# Mutating a minibinder against a Hydrogenimonas META domain-containing protein

Target, possibly a single domain of the protein: MLKMFLAGCVAILYFTGCAQQPKPVQHVVETVHIEGKRWQLMSFGNHAMVVPQNAWMLLHNERYEGFAGCNGLGGSYEKDGKTIHFAMDPHTMLACPDIKGENEFRKRLLEVDAYDFEDGMLVLKRNGEKSLLFMEFEK

Starting minibinder, 83 residues: MKSPVEKLAEFVKEKYPDFDLEKIVEKFEELKESEIEEEFKELLEEAPEGLVPVLVVAFRYNGKFVAHYLNLITGKISEIIED

Co-folded model of the target and the binder:
């Protein structure tokens, strides 16, 4: 039952969870760096609509870029702790057949106010409700 | 004759005069017609036949999602407003 891997696996480290009592870490926050990774959209959380195929987002230096299924998307974000807000640049796009899913992605991105990590997924939330759920795209 | 970028920016400013569009307007000012024309050309060459290229701006306004689409072929502006 004991979880040796507990110690070694936590993102905080390892201080380890090994048997001894480590010093309290005053800033023990499991921090997952959301920047620099490609996040594949898996779900609209509380909505049955099918997500656009191959939709993803990448955040870097207060800018984001991504793909909404047929068109690109991008703009700026502001992050403070677990609070996050997105804004979208004016851009060109094609009016593709699956545009409803793309518009839902864009709409929800502009509505979210926080992020968290649940079950290995990046979860963007609006007023505490899951809205956009992503998995890290390995390649 | 106004460019698509100028046309959409002026439309948004006129329609939402009480909304702080400062960041969006700044991005409109950064767009160049040559960049829009290159993207339009690439979209037409690579896109499936029959798809229409548009210039879009989207934001939250009074609790609603608002998007305005300027058709780059016809110059007409359409909208989607959702709660």
């Amino acid at each position: 039952m004991l979880k040796m891997f507990l110690a070694g696996c936590v993102a905080i480290l390892y201080f380890t969870g090994c048997a001894q009592q480590p010093k309290p870490v005053q800033h023990v926050v499991e921090t997952v760096h959301i920047e620099g990774k490609r996040w594949q959209l898996m779900s609209f959380g509380n909505h049955a609509m099918v997500v656009p195929q191959n939709a993803w987002m990448l955040l870097h230096n207060e800018r984001y870029e991504g793909f909404a299924g047929c068109n690109g998307l991008g703009g700026s974000y502001e992050k403070d702790g677990k609070t996050i807000h997105f804004a979208m640049d004016p851009h060109t796009m094609l009016a593709c057949p699956d545009i409803k899913g793309e518009n839902e992605f864009r709409k929800r991105l502009l509505e979210v106010d926080a992020y968290d990590f649940e079950d290995g997924m990046l979860v963007l939330k609006r007023n505490g409700e899951k809205s956009l759920l992503f998995m890290e795209f390995e390649k | 004759m106004k460019s698509p970028v100028e046309k959409l920016a002026e439309f948004v400013k006129e329609k939402y005069p009480d909304f702080d569009l400062e960041k969006i307007v700044e991005k409109f000012e950064e767009l160049k017609e040559s960049e829009i024309e290159e993207e339009f050309k690439e979209l037409l060459e690579e896109a499936p036949e029959g798809l229409v290229p548009v210039l879009v701006v989207a934001f939250r306004y009074n609790g609603k999602f608002v998007a305005h689409y300027l058709n780059l072929i016809t110059g007409k502006i359409s909208e989607i407003i959702e709660d």

The site centered on target residues Asp89 to Pro97. The binder's first strand and the preceding loop formed backbone hydrogen bonds with target His91, Met93 and Ala95, while its second and third helices covered target Pro90, Thr92 and Leu94. The binder's sheet also met a target helix bearing Asn103, Lys107, Leu110 and Glu111.

All structures and outcomes were computed, not measured. Each variant was made from the best design so far, called the template.

## 1. V54L

Binder Val54, on the first strand, lay against target Met93 and shared a backbone hydrogen bond with it. The prediction was that V54L may render the binder far more potent at binding than the starting design, and the variant became the template.

Leucine kept both interactions and also reached target Ala95, although binder Ile36 left target Thr92. The longer side chain probably filled the nonpolar space between target Met93 and Ala95 more completely.

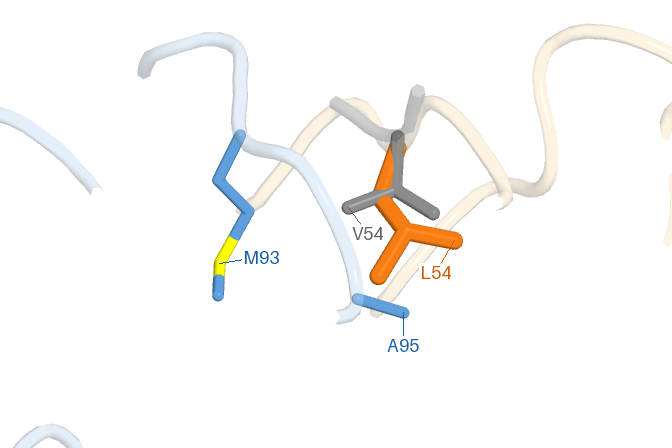
V54L, with the old side chain in gray, the new one in orange, and target Met93 and Ala95 in blue. Throughout, dashed lines are the polar contacts of just the one model drawn; a bond that most other predictions lack is treated as absent in the text.

## 2. L54E

Binder Leu54, which spanned target Met93 and Ala95, was changed to glutamate. L54E was evaluated for its effect on binding, and the computed call was unfavorable, so leucine stayed.

The backbone hydrogen bond survived, but both side-chain contacts disappeared. A carboxylate is costly to remove from water and probably found nothing to compensate on this nonpolar patch.

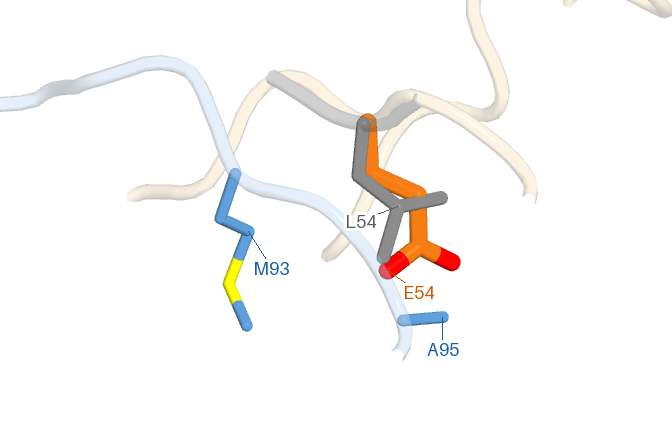
L54E beside target Met93 and Ala95.

## 3. K23R, L51W and A58K

In the binder, helical Lys23 formed a salt bridge with target Glu78, loop residue Leu51 rested on target Leu94, Cys96 and Pro97, and strand residue Ala58 grazed target Met88 and Leu110. After these mutations, the binder was predicted to hold the target far more loosely than the template did, and they were dropped.

No reliable bound arrangement emerged. A bulky tryptophan or a lysine near nonpolar residues could have interfered, but no mutation was tested alone.

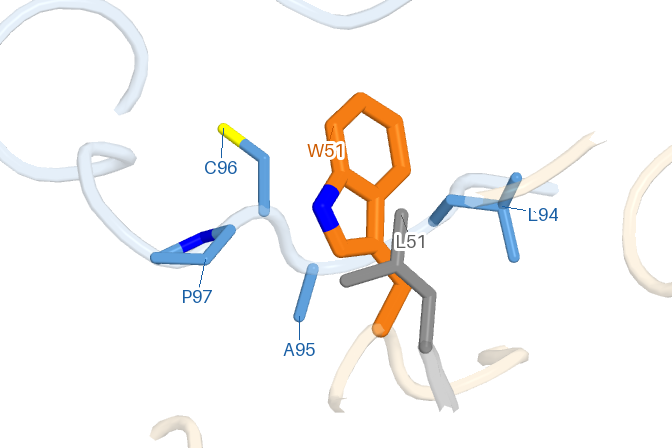
L51W with target Leu94, Ala95, Cys96 and Pro97.

## 4. E39L

Binder Glu39, on the third helix, was hydrogen-bonded to target Thr92. In the E39L variant, the modelled association was about as strong as in the template, which was retained.

Leucine replaced the hydrogen bond with packing against the same threonine. Binder Ala47 and Leu51 lost contact with target Leu94, as did binder Leu55 with target His91, so gains and losses may have cancelled.

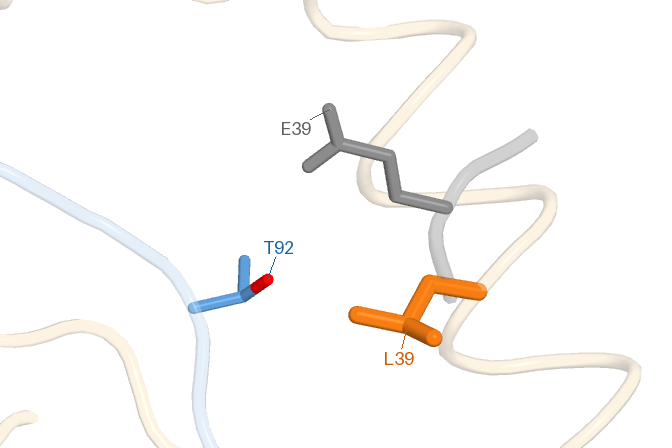
E39L next to target Thr92.

## 5. L54I

Binder Leu54, in contact with target Met93 and Ala95, was exchanged for its isomer. With L54I, predicted binding was sharply down against the template, and leucine was kept.

The variant could not be placed on the target with confidence. Isoleucine, like the original valine, branches next to the backbone, which suggested that leucine's shape mattered beyond its hydrophobicity.

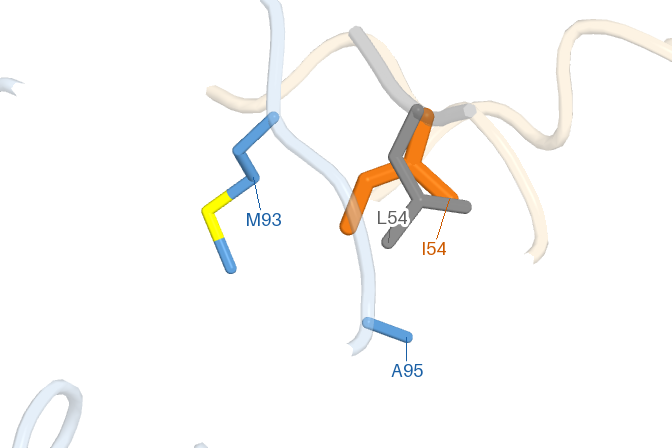
L54I near target Met93 and Ala95.

## 6. E39Q

This mutation removed the charge from binder Glu39, the hydrogen-bond partner of target Thr92. Modelling indicated that E39Q may leave the binder about as potent at binding as the template, and it was not adopted.

Glutamine preserved the hydrogen bond. Together with E39L, this implied that neither the charge nor the hydrogen bond was essential here.

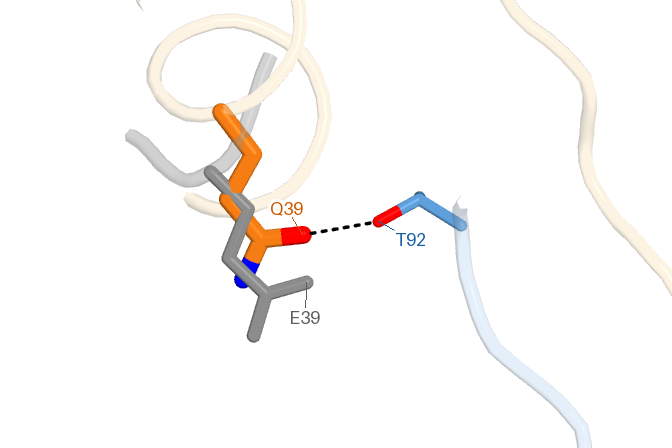
E39Q with target Thr92.

## 7. R60M

Binder Arg60, on the first strand, lay against target Leu110 and Glu111, forming a salt bridge with the latter while sitting near target Arg126. When R60M was evaluated for binding, the predicted effect was favorable, and the variant became the template.

Methionine kept the packing without the charge. Binder Val56 and Ala58 gained contact with target Met88, and binder Ile81 with target Ile99, while binder Glu82 lost its salt bridge to target Lys107. Relief of repulsion from target Arg126, along with the added packing, probably outweighed the lost ion pairs.

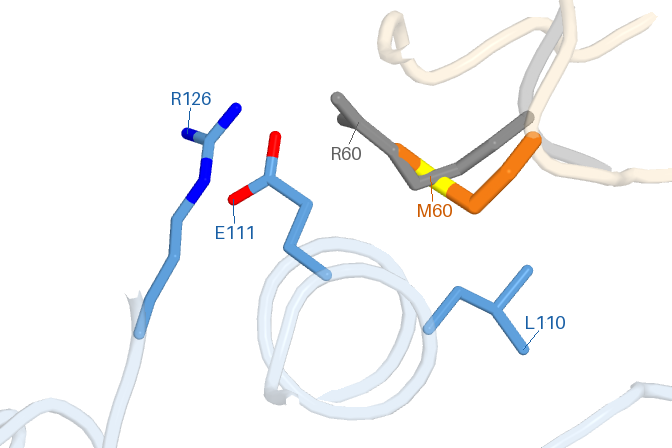
R60M among target Leu110, Glu111 and Arg126.

## 8. V52I, V57L and M60W

Binder loop residue Val52 made a backbone hydrogen bond with target Ala95. On the binder's first strand, Val57 only brushed target Met88 and Pro90, and Met60 covered target Leu110 and Glu111. After the three mutations, the binder was expected to grip far more loosely than the template, which stayed.

Binder Ile52 and Trp60 retained their predecessors' contacts, and Leu57 settled on target Pro90. However, binder Leu55 lost target His91, and binder Val56 and Ala58 lost target Met88. The combined bulk may have displaced the strand.

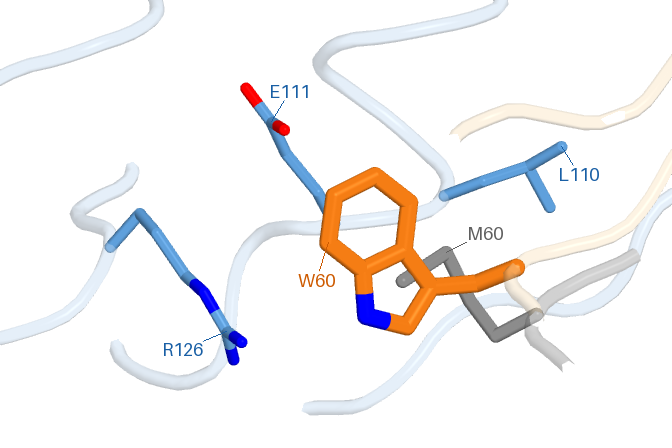
M60W with target Leu110, Glu111 and Arg126.

## 9. K27R, A47S and I81A

Binder Lys27, on the second helix, touched target Asp89 and Pro90 near Arg63. Binder loop residue Ala47 met target Leu94, and third-strand Ile81 met target Ala95 and Ile99. In this variant, the computed association was about as strong as in the template, and nothing was carried forward.

Arginine added a salt bridge to target Asp89 but remained near target Arg63, while the serine and alanine made only marginal contacts. The new ion pair may have offset the lost packing.

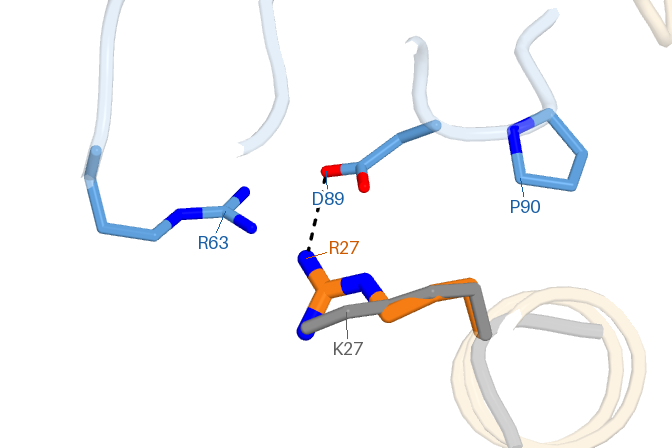
K27R beside target Arg63, Asp89 and Pro90.

## 10. F65Y

Binder Phe65, on the second strand, leaned on Lys107 and Leu110 of the target helix. With F65Y, predicted binding was flat against the template, so phenylalanine remained.

Tyrosine held both contacts and extended to target Glu111. The ring common to both residues probably supplied the useful packing, with the hydroxyl adding little.

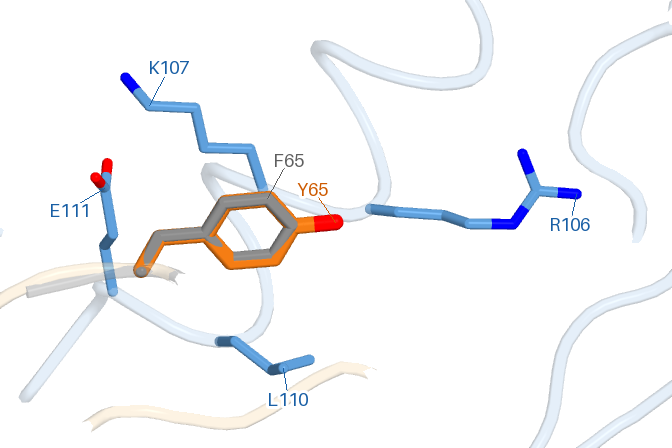
F65Y against target Arg106, Lys107, Leu110 and Glu111.

## 11. V56M

Binder Val56, on the first strand, touched target Met88, His91 and Met93 and paired with the histidine's backbone. The calculation suggested that V56M may leave binding potency about equal to the template's, and it was not kept.

Methionine maintained the interactions with target His91 and Met93, but both it and binder Ala58 lacked the packing on target Met88. The longer chain seemed to be accommodated without net benefit.

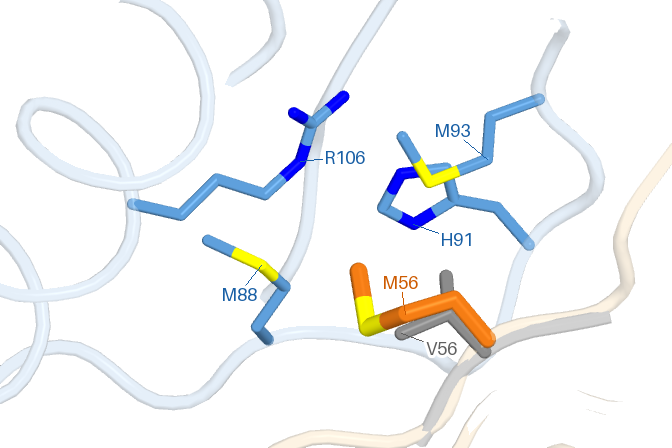
V56M with target Met88, His91, Met93 and Arg106.

## 12. K27L, F65L and I81V

Binder Lys27 lay on target Asp89 and Pro90, binder Phe65 on target Lys107 and Leu110, and binder Ile81 on target Ala95 and Ile99. The mutations were evaluated together, and the computed call on binding was strongly unfavorable. The template was unchanged.

There was no trustworthy complex to inspect. Trimming two hydrophobic side chains and removing a charge may have weakened several patches at once, but their shares could not be separated.

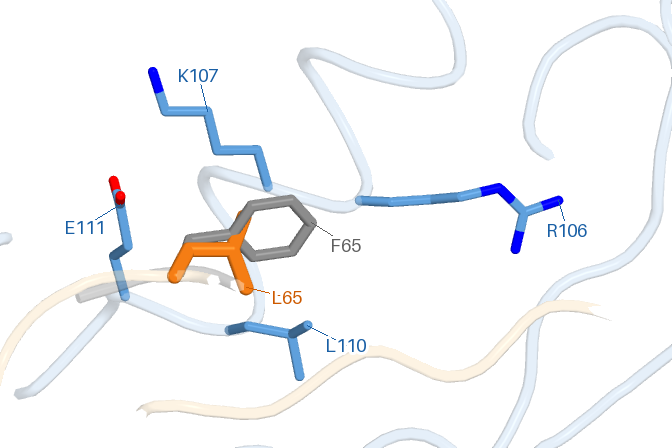
F65L with target Arg106, Lys107, Leu110 and Glu111.

## 13. P53I

Binder Pro53, at the start of the first strand, made only glancing contact with target Met93 and Leu94. After P53I, the binder's predicted hold was far looser than the template's, and proline stayed.

Isoleucine touched those residues just as lightly. Binder Glu82 gained packing on target Lys107, but binder Leu51 lost target Cys96, and binder Val56 and Ala58 lost target Met88. Proline's ring restricts the backbone and probably held its neighbors in position for strand pairing.

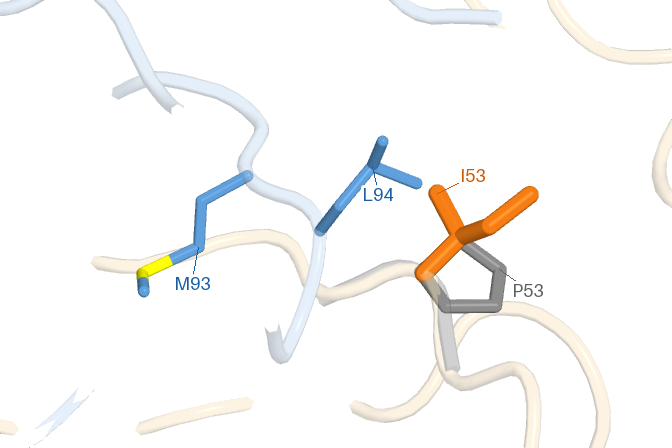
P53I near target Met93 and Leu94.

## 14. K27E

This mutation reversed the charge of binder Lys27, which rested on target Asp89 and Pro90 close to Arg63. In the K27E variant, the modelled association was weaker than in the template, so lysine was retained.

Glutamate formed a salt bridge with target Arg63 and still touched target Pro90, but now faced the like charge of target Asp89. Binder Val56 and Ala58 also lost target Met88. The nearby aspartate may have mattered more than the arginine.

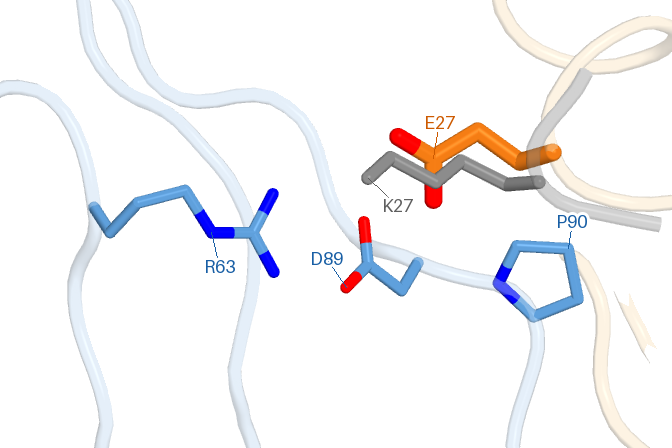
K27E with target Arg63, Asp89 and Pro90.

## 15. I81K

Binder Ile81, on the third strand, sat against target Ala95 and Ile99. With I81K, computed binding was down relative to the template, and the mutation was discarded.

Lysine found no lasting contact with the target. Since alanine had been tolerated here alongside other mutations, the cost may have come from a charge beside a nonpolar patch as well as from lost packing.

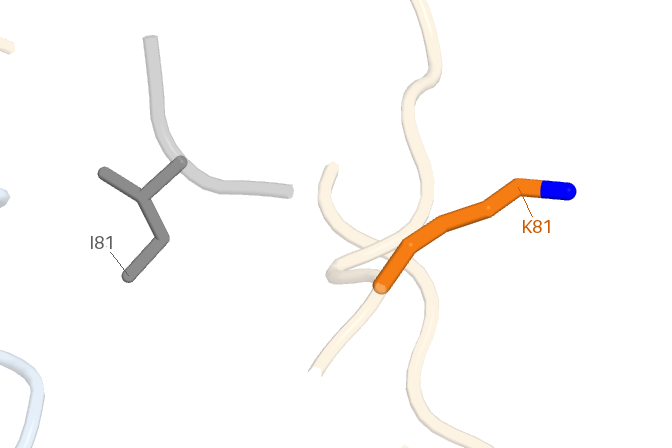
I81K, with the old binder laid onto the new pose and no target residue close enough to be drawn.

## 16. P53F, V56N and I81V

Binder Pro53 skimmed target Met93 and Leu94, binder Val56 contacted target Met88, His91 and Met93, and binder Ile81 met target Ala95 and Ile99. By prediction, these mutations may render the binder far less potent at binding than the template, and none was kept.

The variant's placement was too uncertain to assign contacts. Losing the proline was a plausible cause given P53I, although the polar asparagine or the smaller valine could also have contributed.

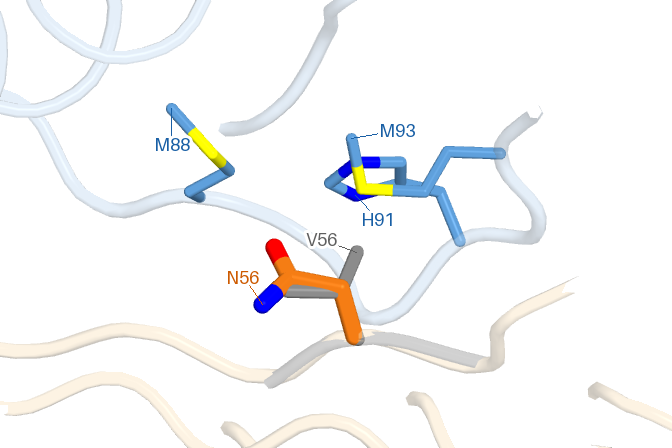
V56N with target Met88, His91 and Met93.

## 17. V56F

An aromatic ring replaced the side chain of binder Val56, which touched target Met88, His91 and Met93. V56F was evaluated for binding, and the computed call was neutral, leaving the template in place.

Phenylalanine traded target Met88 for target Arg106. Binder Val57, Tyr69 and Glu82 gained contacts with target Pro90, Asn103 and Lys107, respectively, while binder Ala58 and Ile81 lost target Met88 and Ile99. The interface appeared to redistribute its contacts without improving.

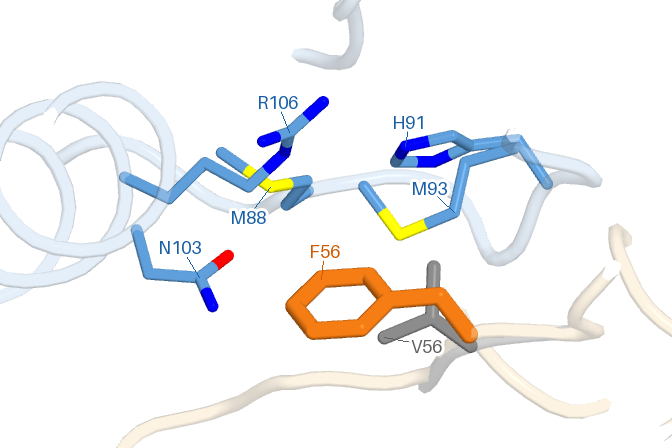
V56F among target Met88, His91, Met93, Asn103 and Arg106.

## 18. F28L, V56M and Y69M

Binder Phe28, on the second helix, covered target Pro90. Binder Val56 met target Met88, His91 and Met93, and binder Tyr69, on the second strand, also touched target Met93. After these mutations, the binder was predicted to hold on more tightly than the template, and all three were carried forward.

Binder Leu28 stayed on target Pro90, and binder Met56 kept its backbone bond while lying against target Met93 and Arg106. Binder Met69 had no consistent partner on the target. Binder Val57 gained target Pro90 and binder Phe65 gained target Arg106, but packing on target Met88, His91 and Ile99 was lost, and binder Glu82 approached the like-charged target Glu104.

These mixed changes did not clearly explain the gain. Because V56M alone had been neutral, it presumably required at least one of the other mutations.

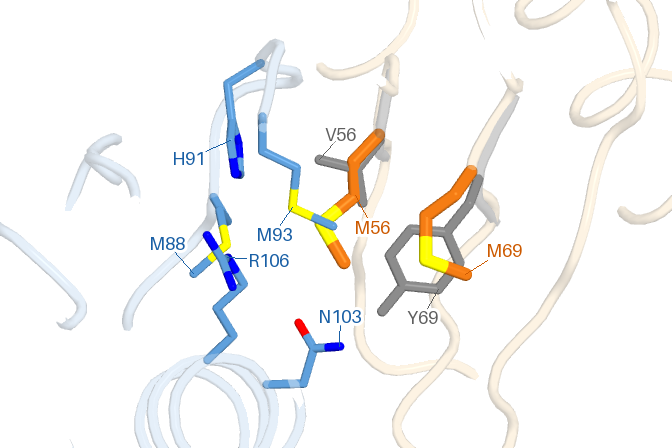
V56M and Y69M with target Met88, His91, Met93, Asn103 and Arg106.

## 19. L43Q

Binder Leu43, on the third helix, rested against target Leu94. In the L43Q variant, the predicted association was stronger than in the template, and the mutation was adopted.

Glutamine lay against the same leucine with no new interaction, so the contacts did not explain the improvement.

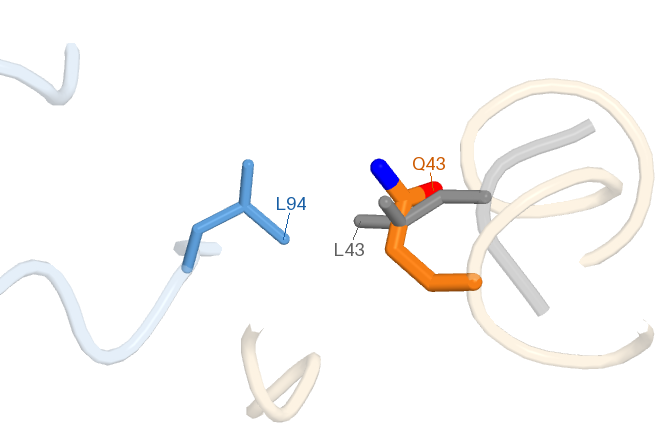
L43Q beside target Leu94.

## The resulting design

The best design overall combined F28L, L43Q, V54L, V56M, R60M and Y69M. It was predicted to bind far better than the starting design, and its interface was modelled with confidence.

Final sequence: MKSPVEKLAEFVKEKYPDFDLEKIVEKLEELKESEIEEEFKEQLEEAPEGLVPLLMVAFMYNGKFVAHMLNLITGKISEIIED

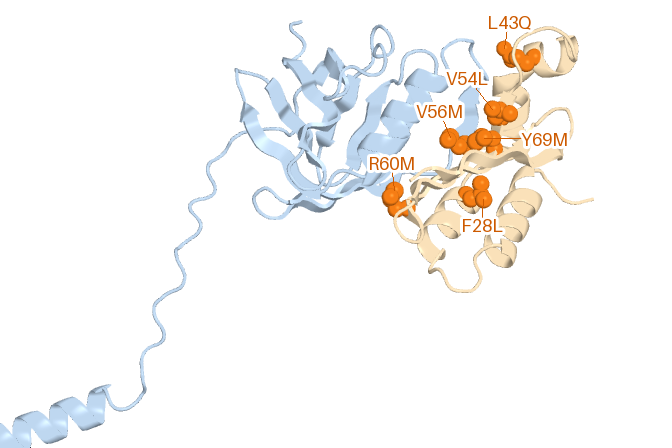
The whole final complex, with the target in pale blue, the binder in pale orange and the side chains that differ from the start as orange spheres.

## What this target wanted from a binder

The predictions favored a binder whose positions 52, 54 and 56 paired with the backbone of target Ala95, Met93 and His91. Along this binder segment, the clearest preferences were leucine at 54, over valine, isoleucine or glutamate, and proline at 53. Position 56 accepted nonpolar side chains from valine to phenylalanine.

Facing the target helix, they favored methionine over arginine at binder position 60, near target Leu110 and Arg126, and accepted phenylalanine or tyrosine at 65. On the binder's helices, position 27 suited a positive charge beside target Asp89, 39 tolerated charged, polar or nonpolar residues, and 43 did better with glutamine than leucine. Leucine at binder position 28 and methionine at 69 were supported only in combination with methionine at 56.

The predictions argued against a negative charge at binder position 27, lysine at 81, and adding bulk at 52, 57 and 60 together. They rewarded fit along the paired strand, whereas an extra contact or salt bridge was often not enough to improve a design.